# An antibody interface on a RICIN domain-containing protein

A protein surface that mixes acidic and basic side chains with small nonpolar patches poses a problem of placement: a binder must cover the nonpolar parts without stranding a charge, whether its own or the target's. The site considered here, on a RICIN domain-containing protein from Actinoplanes, is such a surface, and the binder is an antibody Fv. All structures and effects described are computed, and none is measured by experiment.

Target sequence: MVPPAADRVGRILGVGGLCLDLNGAVAVDDNHIQVFTCNDTAAQRWTVAADGTLRVMGKCAVAADDGTVRITGCDGRPAAQWRAGGNGTLLQLATGDCLTDPGSGTRSGTGVRIEDCSGAERQRWQLP

Starting Fv: VH: QVQLQQSGAELVKPGASVKLSCKASGYGSPSHPAYWVKQRPGQGLEWIGEIDIRTGSTNFNEKFKSKATLTVDKSSSTAYMQLSSLTSEDSAVYYCTRILSDPYWGQGTLVTVSA VL: DIQMTQSPASLSVSVGETVTITCRASENVEDLLAWYQQKQGKSPQLLVYAASTLEDGVPSRFSGSGSGTQYSLKINSLQSEDFGSYYCQHRFGRPRTFGGGTKLEIK

A model of the two together, with the target as the first chain:
């Protein structure tokens, strides 16, 4: 018997030790997700939910049409479905692309994107 | 709802080129990269390649790299595929599609290469 | 490039039967596998993405399963509208190759 998956709560670390972060801690739809210097705020406290969503401050991370990652209400859309993949990847399940820090951990405040999965360290994340 | 409208059927001679279009319209457009699929009569689907509407960058199946050229016009939400040096092997239906708002495929464009 | 091997190439079955179609990837595709249905004369339609997640509006008699290199589409209690061709496609990297297809015909 397989036990039910449980939510995990904490920080999500990228390359260079930066944290996944809701820009400005502003929980308003269409605000973007970035990497930022780890600061223990609610903007960096993620729920990796059993339903496949990534949640921050009551909102869900979604892939946008322009390749950025934003927040919205948690409404079950495919663009809000994420899975931990091999080698520390976070896969966006509708597109098959990987959550990516395009600055490779060198710049706090860099907006994250979805990009073709390459195996690069800028696509590796440590989940809580 | 999003629609992908493809250009009409083409009857062309061997050695010519043809340029196919795929226009996105409706709610939520433009969207994620358009990609193209070939289907010869009675045969399966072949992935040709894609173009990222944001950047214009492309990825191709190696089989089609010298055959197809992909471009995009962001202002009209239209993707284009030019097929060059046509032969009878290029006679097929060509589909465009996109990923994030699946299940939306274009209706297909029939290309017939005949002397 | 990742090759997709789909079987069987065709099936002749009756309404009400259960069908399983399989797809093997030449490399691990990280569950990034989609299934499409194509009815004659129509564009393909997405049924399943991420190996097991049904697209909205797809009847629950369809289910996808598998991981790594081995994937299956199952159709329980086949209906007359389910006849047509089925294709798998991986979405792990590029090119995003298709399986060879399975033609599902009425017996």
């Amino acid at each position: 018997m397989v036990p039910p998956a449980a939510d995990r709560v904490g920080r999500i670390l990228g390359v260079g030790g930066l944290c996944l972060d809701l820009n400005g801690a502003v929980a308003v739809d269409d605000n973007h997700i970035q990497v930022f210097t780890c600061n223990d705020t609610a903007a960096q406290r993620w729920t990796v939910a059993a339903d496949g969503t990534l949640r921050v401050m009551g909102k869900c991370a979604v892939a946008a049409d322009d390749g950025t990652v934003r927040i919205t209400g948690c409404d079950g859309r495919p663009a809000a479905q994420w899975r931990a993949g091999g080698n520390g990847t976070l896969l966006q399940l509708a597109t098959g692309d990987c959550l990516t820090d395009p600055g490779s951990g060198t710049r706090s405040g860099t907006g994250v994107r979805i990009e073709d999965c390459s195996g690069a360290e800028r696509q590796r994340w440590q989940l809580p | 709802q999003v629609q992908l409208q493809q250009s009409g059927a083409e009857l062309v001679k061997p050695g010519a080129s043809v340029k196919l279009s795929c226009k996105a319209s409706g709610y939520g457009s433009p969207s994620h990269p358009a990609y193209w699929v070939k289907q010869r009569p009675g045969q399966g689907l072949e992935w040709i390649g894609e173009i990222d509407i944001r950047t214009g960058s492309t990825n191709f199946n190696e089989k089609f790299k010298s055959k197809a050229t992909l471009t995009v016009d962001k202002s009209s939400s239209t993707a284009y595929m030019q097929l060059s040096s046509l032969t009878s092997e290029d006679s097929a239906v060509y589909y465009c599609t996109r990923i994030l708002s699946d299940p939306y495929w274009g209706q297909g464009t029939l290309v017939t290469v005949s002397a | 490039d990742i090759q997709m091997t789909q079987s069987p190439a065709s099936l002749s079955v009756s309404v009400g039967e259960t069908v399983t179609i399989t797809c093997r990837a030449s490399e691990n595709v990280e569950d990034l596998l989609a299934w499409y249905q194509q009815k004659q004369g129509k564009s393909p339609q997405l049924l399943v993405y991420a190996a097991s997640t049904l697209e909205d509006g797809v009847p629950s008699r369809f289910s996808g399963s598998g991981s790594g290199t081995q994937y299956s589409l199952k159709i329980n209690s086949l209906q007359s509208e389910d006849f047509g061709s089925y294709y798998c496609q991986h979405r792990f990297g590029r090119p995003r190759t298709f399986g060879g297809g399975t033609k599902l015909e009425i017996k």

Heavy- and light-chain residues carry the prefixes H: and L:, and target residues carry none. Numbering is sequential along each chain and follows no antibody scheme. Each variant is compared with the parent sequence, the best design up to that point.

## The CDR1 loops and their surroundings

The predicted effect of H:H32Y on affinity is beneficial. The CDR-H1 histidine rests against T95, whereas the tyrosine only grazes D65. Elsewhere, H:R98 gains a salt bridge and H:S101 a hydrogen bond to D65, so the benefit may come from a resettling of the interface. The replacement enters the parent sequence.

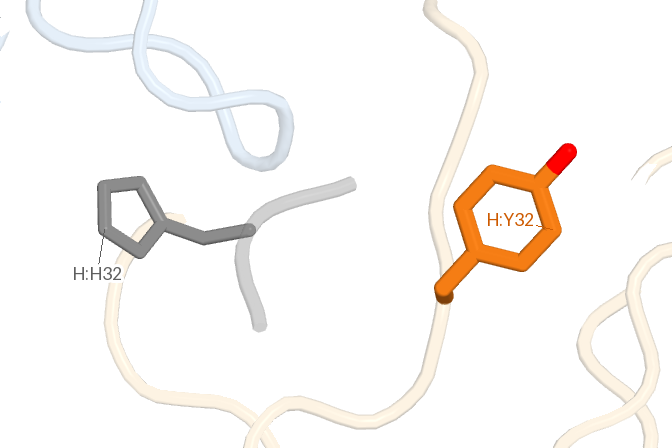
H:H32Y, with the old binder overlaid on the new pose and no target residue near enough to draw; close-ups show old side chains in gray, new ones in orange and target residues in blue. In every panel, a dashed line is a polar contact in that particular model; the text counts only contacts that most of the models share.

Assuming the binder acquires H:S31E + L:L32M, the complex is expected to be far less stable. In the parent sequence, H:S31 brushes D65 and L:L32 lies against L93 and G96. The variant cannot be placed reliably on the target, so it offers no contacts to interpret. Repulsion between the glutamate and D65 is plausible, but the methionine could equally be responsible. Both are dropped.

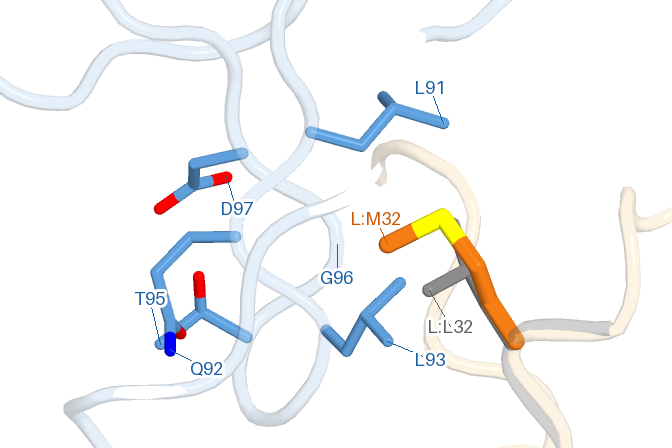
L:L32M overlaid on the earlier design's pose, near L91, L93 and G96.

When H:P33K + H:P103F is applied, predicted binding strengthens greatly. Neither proline holds a steady contact, nor does the new CDR-H3 phenylalanine, and the CDR-H1 lysine just reaches D116. H:Y32 now meets G67 and L:R94 presses against D116, while H:S101 loses its hydrogen bond. A positive charge near D116 and freer backbones may both help, though their shares cannot be separated. The pair is retained.

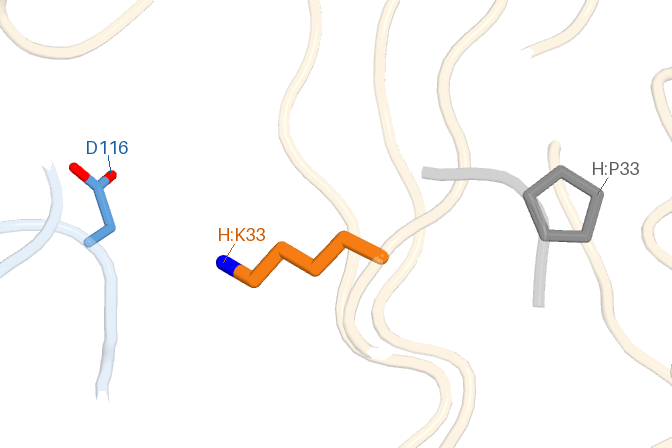
H:P33K beside D116, with the old binder overlaid on the new pose.

H:P30T + L:E30D + L:T53K is predicted to improve binding. The CDR-L1 glutamate only skims M1, but the shorter aspartate engages R83 through a salt bridge and a backbone hydrogen bond. In CDR-L2, lysine reaches where threonine does not, hydrogen-bonding to Q81 and lying along L93. H:T30, like the proline, stays at the fringe of D65 and D66, and L:R94 loses its packing against D116. The light-chain contacts are the likeliest explanation, although no replacement is tested alone. All three are carried forward.

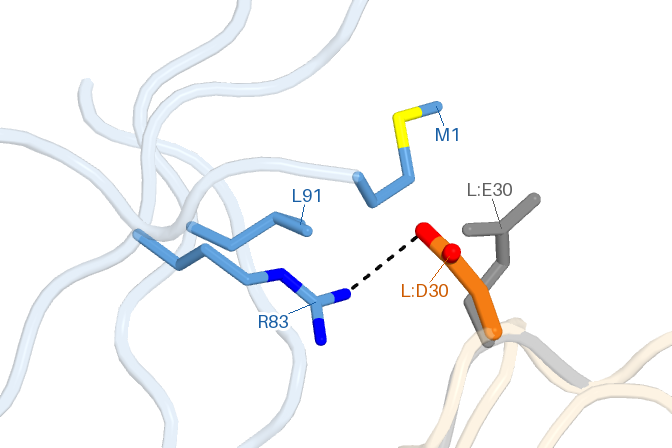
L:E30D with M1, R83 and L91.

## The heavy-chain loops and the light-chain flank

H:S101I, when placed in the parent sequence, leaves predicted binding about where it was. The CDR-H3 serine scarcely meets D65, while isoleucine packs against it, and new contacts form from H:Y32 to D66 and from H:L100 to A63. Nonpolar bulk beside a carboxylate presumably earns little, and the serine stays.

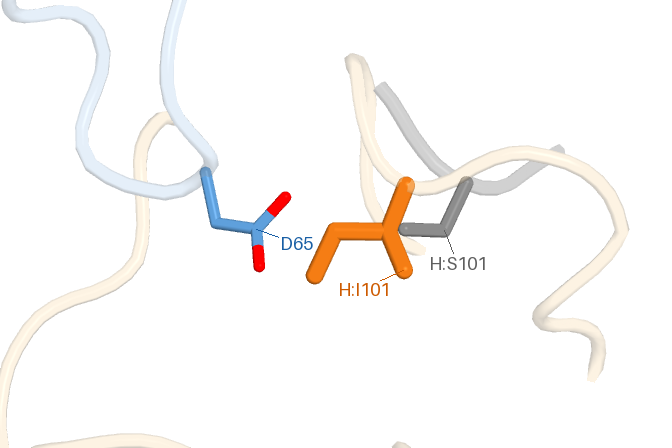
H:S101I next to D65.

The expected effect of H:R54F on affinity is detrimental. The CDR-H2 arginine lies against R113 despite their like charges, an arrangement that flat guanidinium groups can tolerate. Phenylalanine abandons R113 for D66, and H:Y32 loses its packing on D97. With E115 nearby, the arginine's surroundings may be more welcoming than R113 alone suggests. It remains in place.

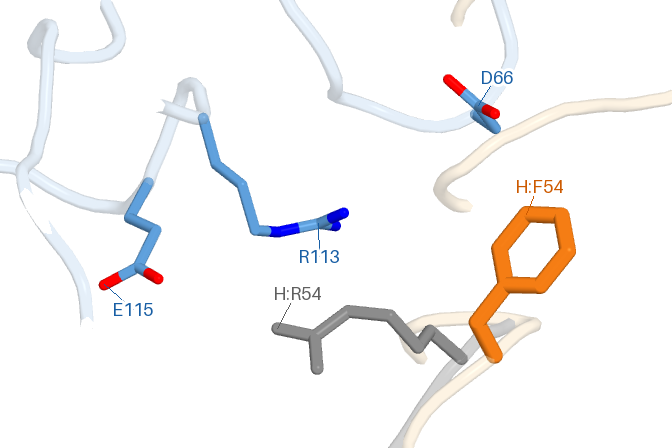
H:R54F among D66, R113 and E115.

Assuming the binder acquires H:L100F + L:D30N, the modelled complex is much less stable. The CDR-H3 leucine fits among D65, T95 and I114, whereas the larger, rigid ring keeps only D65. Asparagine preserves the backbone hydrogen bond to R83 but, being neutral, forfeits the salt bridge. Either loss could matter, and neither replacement is kept.

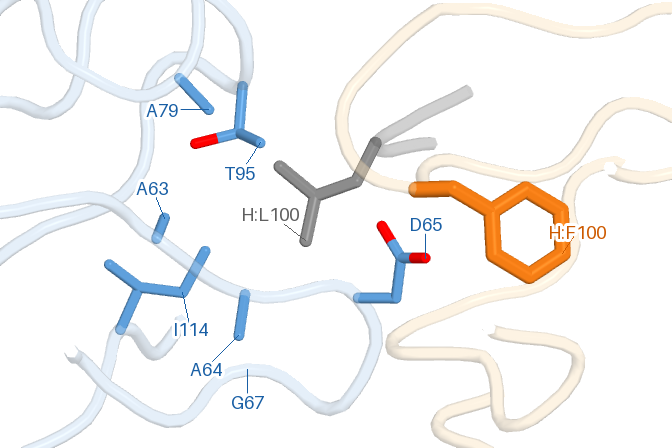
H:L100F with surrounding residues including D65, T95 and I114.

When L:Y49L is applied, predicted binding persists essentially unchanged. This framework tyrosine covers P78, L93 and A94, and leucine covers the same patch except for L93. L:K53 loses its hydrogen bond to Q81, but gains elsewhere, including L:L32 against L91 and H:S101 bonding to D65, may compensate. Nonpolar cover seems sufficient here, though the parent sequence keeps its tyrosine.

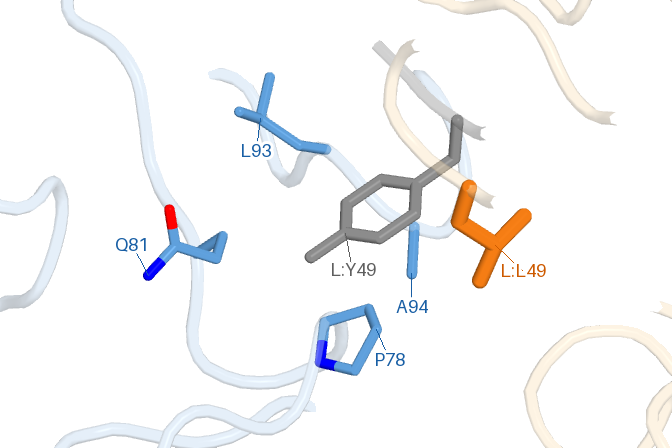
L:Y49L with P78, Q81, L93 and A94.

H:R54E is predicted to impair binding severely. Charge reversal might seem to suit R113, yet the glutamate makes no lasting contact with the target, and a new contact between H:F103 and A94 does not make up for it. Both replacements at this position give up the packing on R113, and glutamate may also be repelled by E115. The arginine is retained.

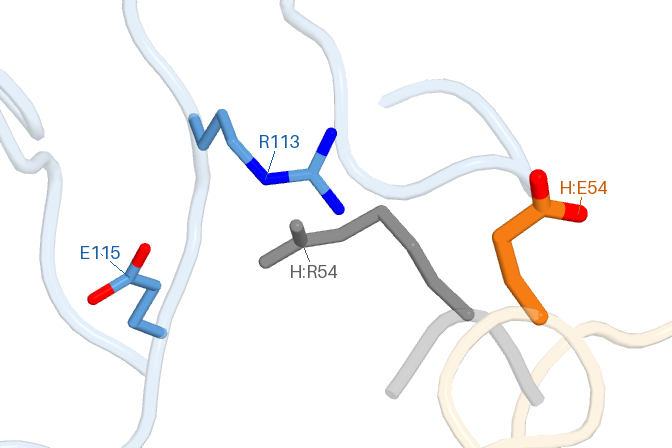
H:R54E near R113 and E115.

H:Y32F + L:L32R, when placed in the parent sequence, shifts predicted binding very unfavorably. By this stage the tyrosine makes a backbone-to-backbone hydrogen bond with D65, packs against G67, D97 and I114, and hydrogen-bonds to D97. Phenylalanine, lacking the hydroxyl, touches only D65. The light-chain arginine trades the leucine's packing on G96 for a bond to that residue's backbone and contact with L91, while the salt bridge from L:D30 to R83 disappears. The missing hydroxyl and a new charge near R83 are both possible causes, and the pair is discarded.

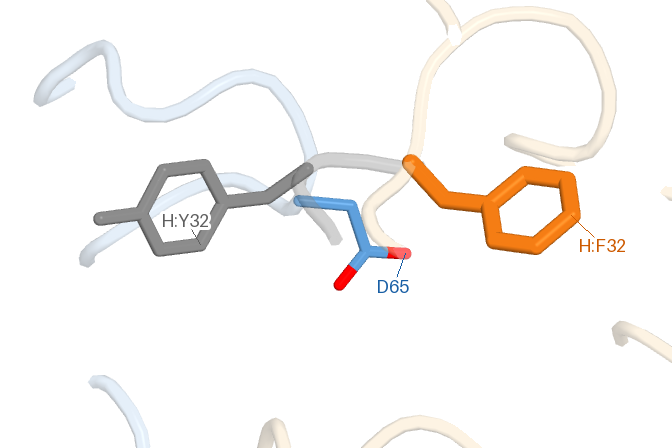
H:Y32F beside D65, with the old binder overlaid on the new pose.

## The acidic patches

The computed effect of L:R94I on affinity is strongly detrimental. The CDR-L3 arginine pairs with both D97 and D116, whereas isoleucine finds no steady partner. H:K33 picks up a salt bridge to D97, apparently an inadequate substitute. This single replacement argues for a long, positive side chain here, and the arginine stays.

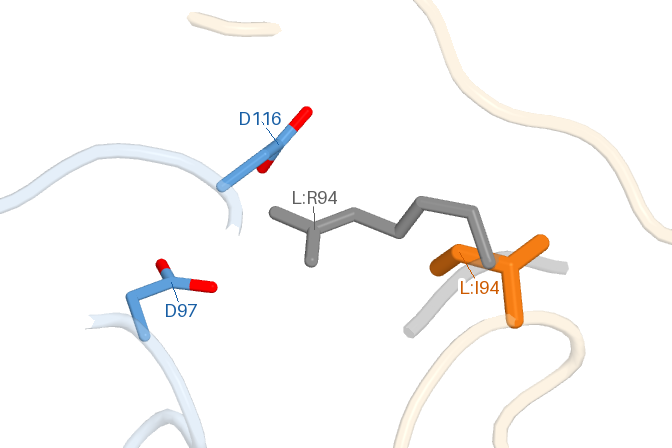
L:R94I with D97 and D116.

Assuming the binder acquires H:K33Y, the complex is expected to be far less stable. The lysine forms a salt bridge with D116 in the parent sequence, while tyrosine bonds only to that residue's backbone. H:N59 also loses its hydrogen bond to D116, and H:Y32 its backbone bond to D65 and packing on D97. The ring seems both to remove a useful charge and to disturb its neighbors, so lysine is kept.

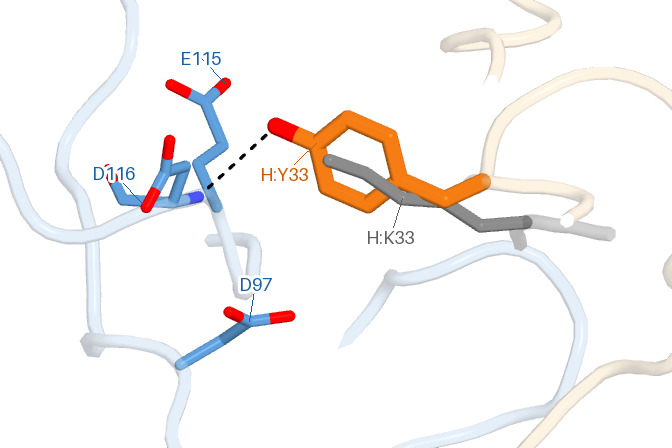
H:K33Y with D97, E115 and D116.

When H:S31A is applied, binding is expected to remain much the same. Serine and alanine alike only brush D65 and D66, and H:Y32 adds contact with D66. The serine hydroxyl appears dispensable, but the parent sequence is left unchanged.

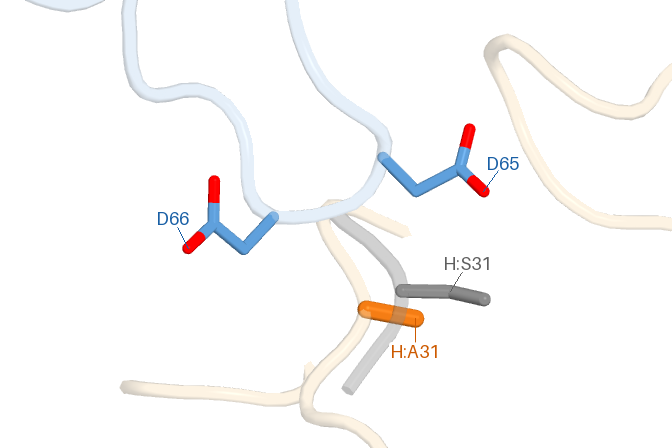
H:S31A near D65 and D66.

L:L33V + L:R91V + L:R96W is expected to impair binding. Neither leucine nor valine at L:33 holds a contact with the target. In CDR-L3, L:R91 hydrogen-bonds to the backbone of A94, and L:R96 to that of T95 while pairing with D97. Valine and tryptophan merely rest against T95, and the salt bridge from L:D30 to R83 also goes. Exposed backbone carbonyls plausibly prefer hydrogen-bond donors to nonpolar cover, although the individual effects are unresolved. None is adopted.

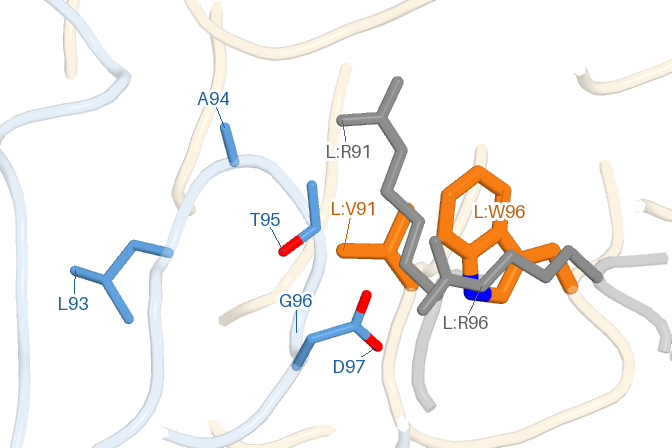
L:R91V + L:R96W along the target segment from L93 to D97.

## The CDR-L2 edge and the central contacts

L:E55L, when placed in the parent sequence, favorably shifts predicted binding. The CDR-L2 glutamate grazes P78, the leucine has no steady target contact, and H:L100 gains packing on A63. These contacts explain little, though removing a charge beside a nonpolar patch may help. The replacement is carried forward.

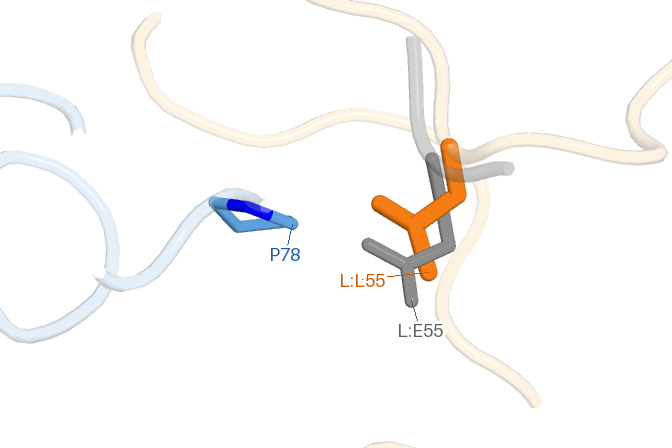
L:E55L near P78.

The predicted effect of H:Y32E on affinity is detrimental. The tyrosine spans D65, D66, G67, D97 and I114, whereas glutamate retains only packing on D65. H:R54 loses a salt bridge to E115 and H:L100 its contact with I114, although L:D31 pairs with R83. A carboxylate probably fits poorly among these aspartates, and the tyrosine stays.

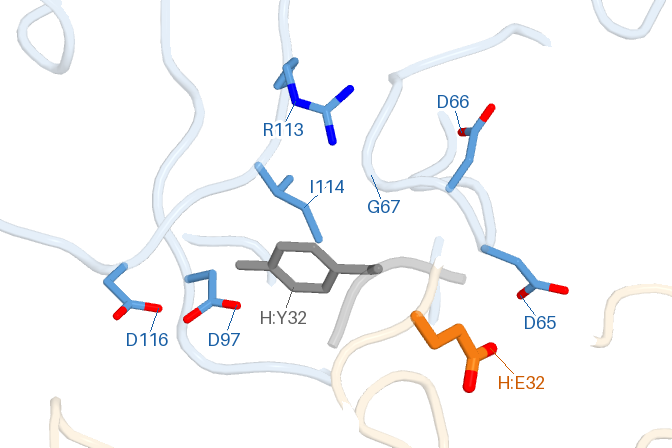
H:Y32E with residues including D65, D66, G67, D97 and I114.

Assuming the binder acquires H:I99S + H:L100V, the modelled complex is about as stable as before. Serine gives up the isoleucine's contact with T95, and valine keeps D65 and T95 but no longer reaches A63 or I114. This part of CDR-H3 seems to tolerate smaller side chains, though the pair offers no advantage and is not kept.

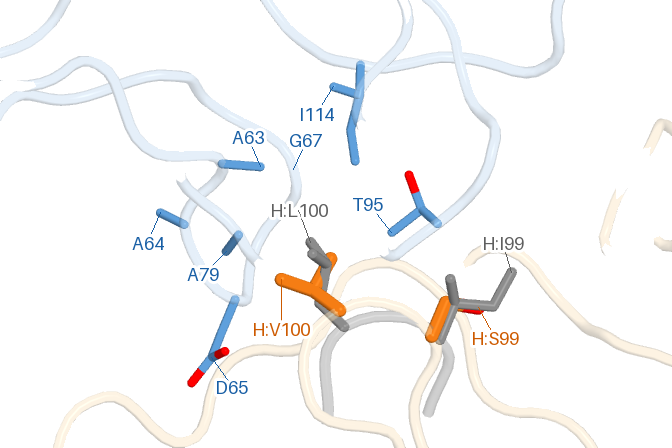
H:I99S + H:L100V with residues including A63, D65, T95 and I114.

## What the site asks of a binder

The best design overall carries H:P30T + H:H32Y + H:P33K + H:P103F + L:E30D + L:T53K + L:E55L. It is predicted to bind far better than the starting Fv, with a confidently modelled interface.

Final Fv: VH: QVQLQQSGAELVKPGASVKLSCKASGYGSTSYKAYWVKQRPGQGLEWIGEIDIRTGSTNFNEKFKSKATLTVDKSSSTAYMQLSSLTSEDSAVYYCTRILSDFYWGQGTLVTVSA VL: DIQMTQSPASLSVSVGETVTITCRASENVDDLLAWYQQKQGKSPQLLVYAASKLLDGVPSRFSGSGSGTQYSLKINSLQSEDFGSYYCQHRFGRPRTFGGGTKLEIK

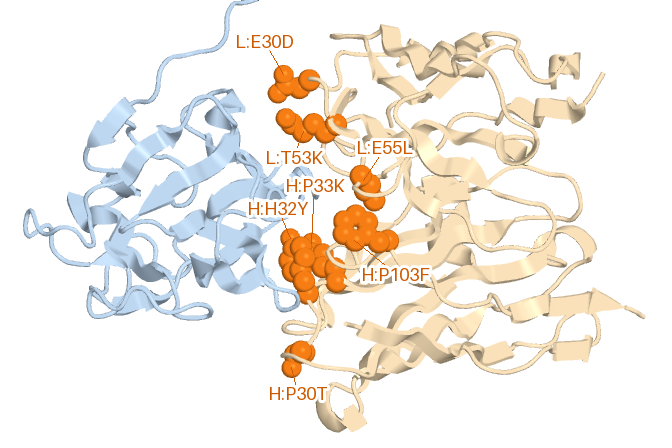
The final complex, with the target in pale blue, the binder in pale orange and side chains that differ from the start as orange spheres.

The predictions favor positive charge facing D97 and D116, supported most directly for L:R94 and H:K33. They also favor tyrosine at H:32, linking the D65 loop to D97, and arginine at H:54, alongside R113 and E115. Evidence from combined replacements points to arginines at L:91 and L:96 for the backbone of A94 and T95, aspartate at L:30 for R83, and lysine at L:53 for Q81. Nonpolar side chains suit L:49 and L:55 near P78, and a modest aliphatic one suits H:100, while H:31 accepts serine or alanine and H:101 serine or isoleucine.

The changes to avoid, on these predictions, are glutamate at H:32 or H:54, aromatic rings in place of H:K33 or H:R54, and nonpolar replacements for the CDR-L3 arginines. Phenylalanine at H:100 and changes to L:L32 also warrant caution, although they appear only alongside other replacements.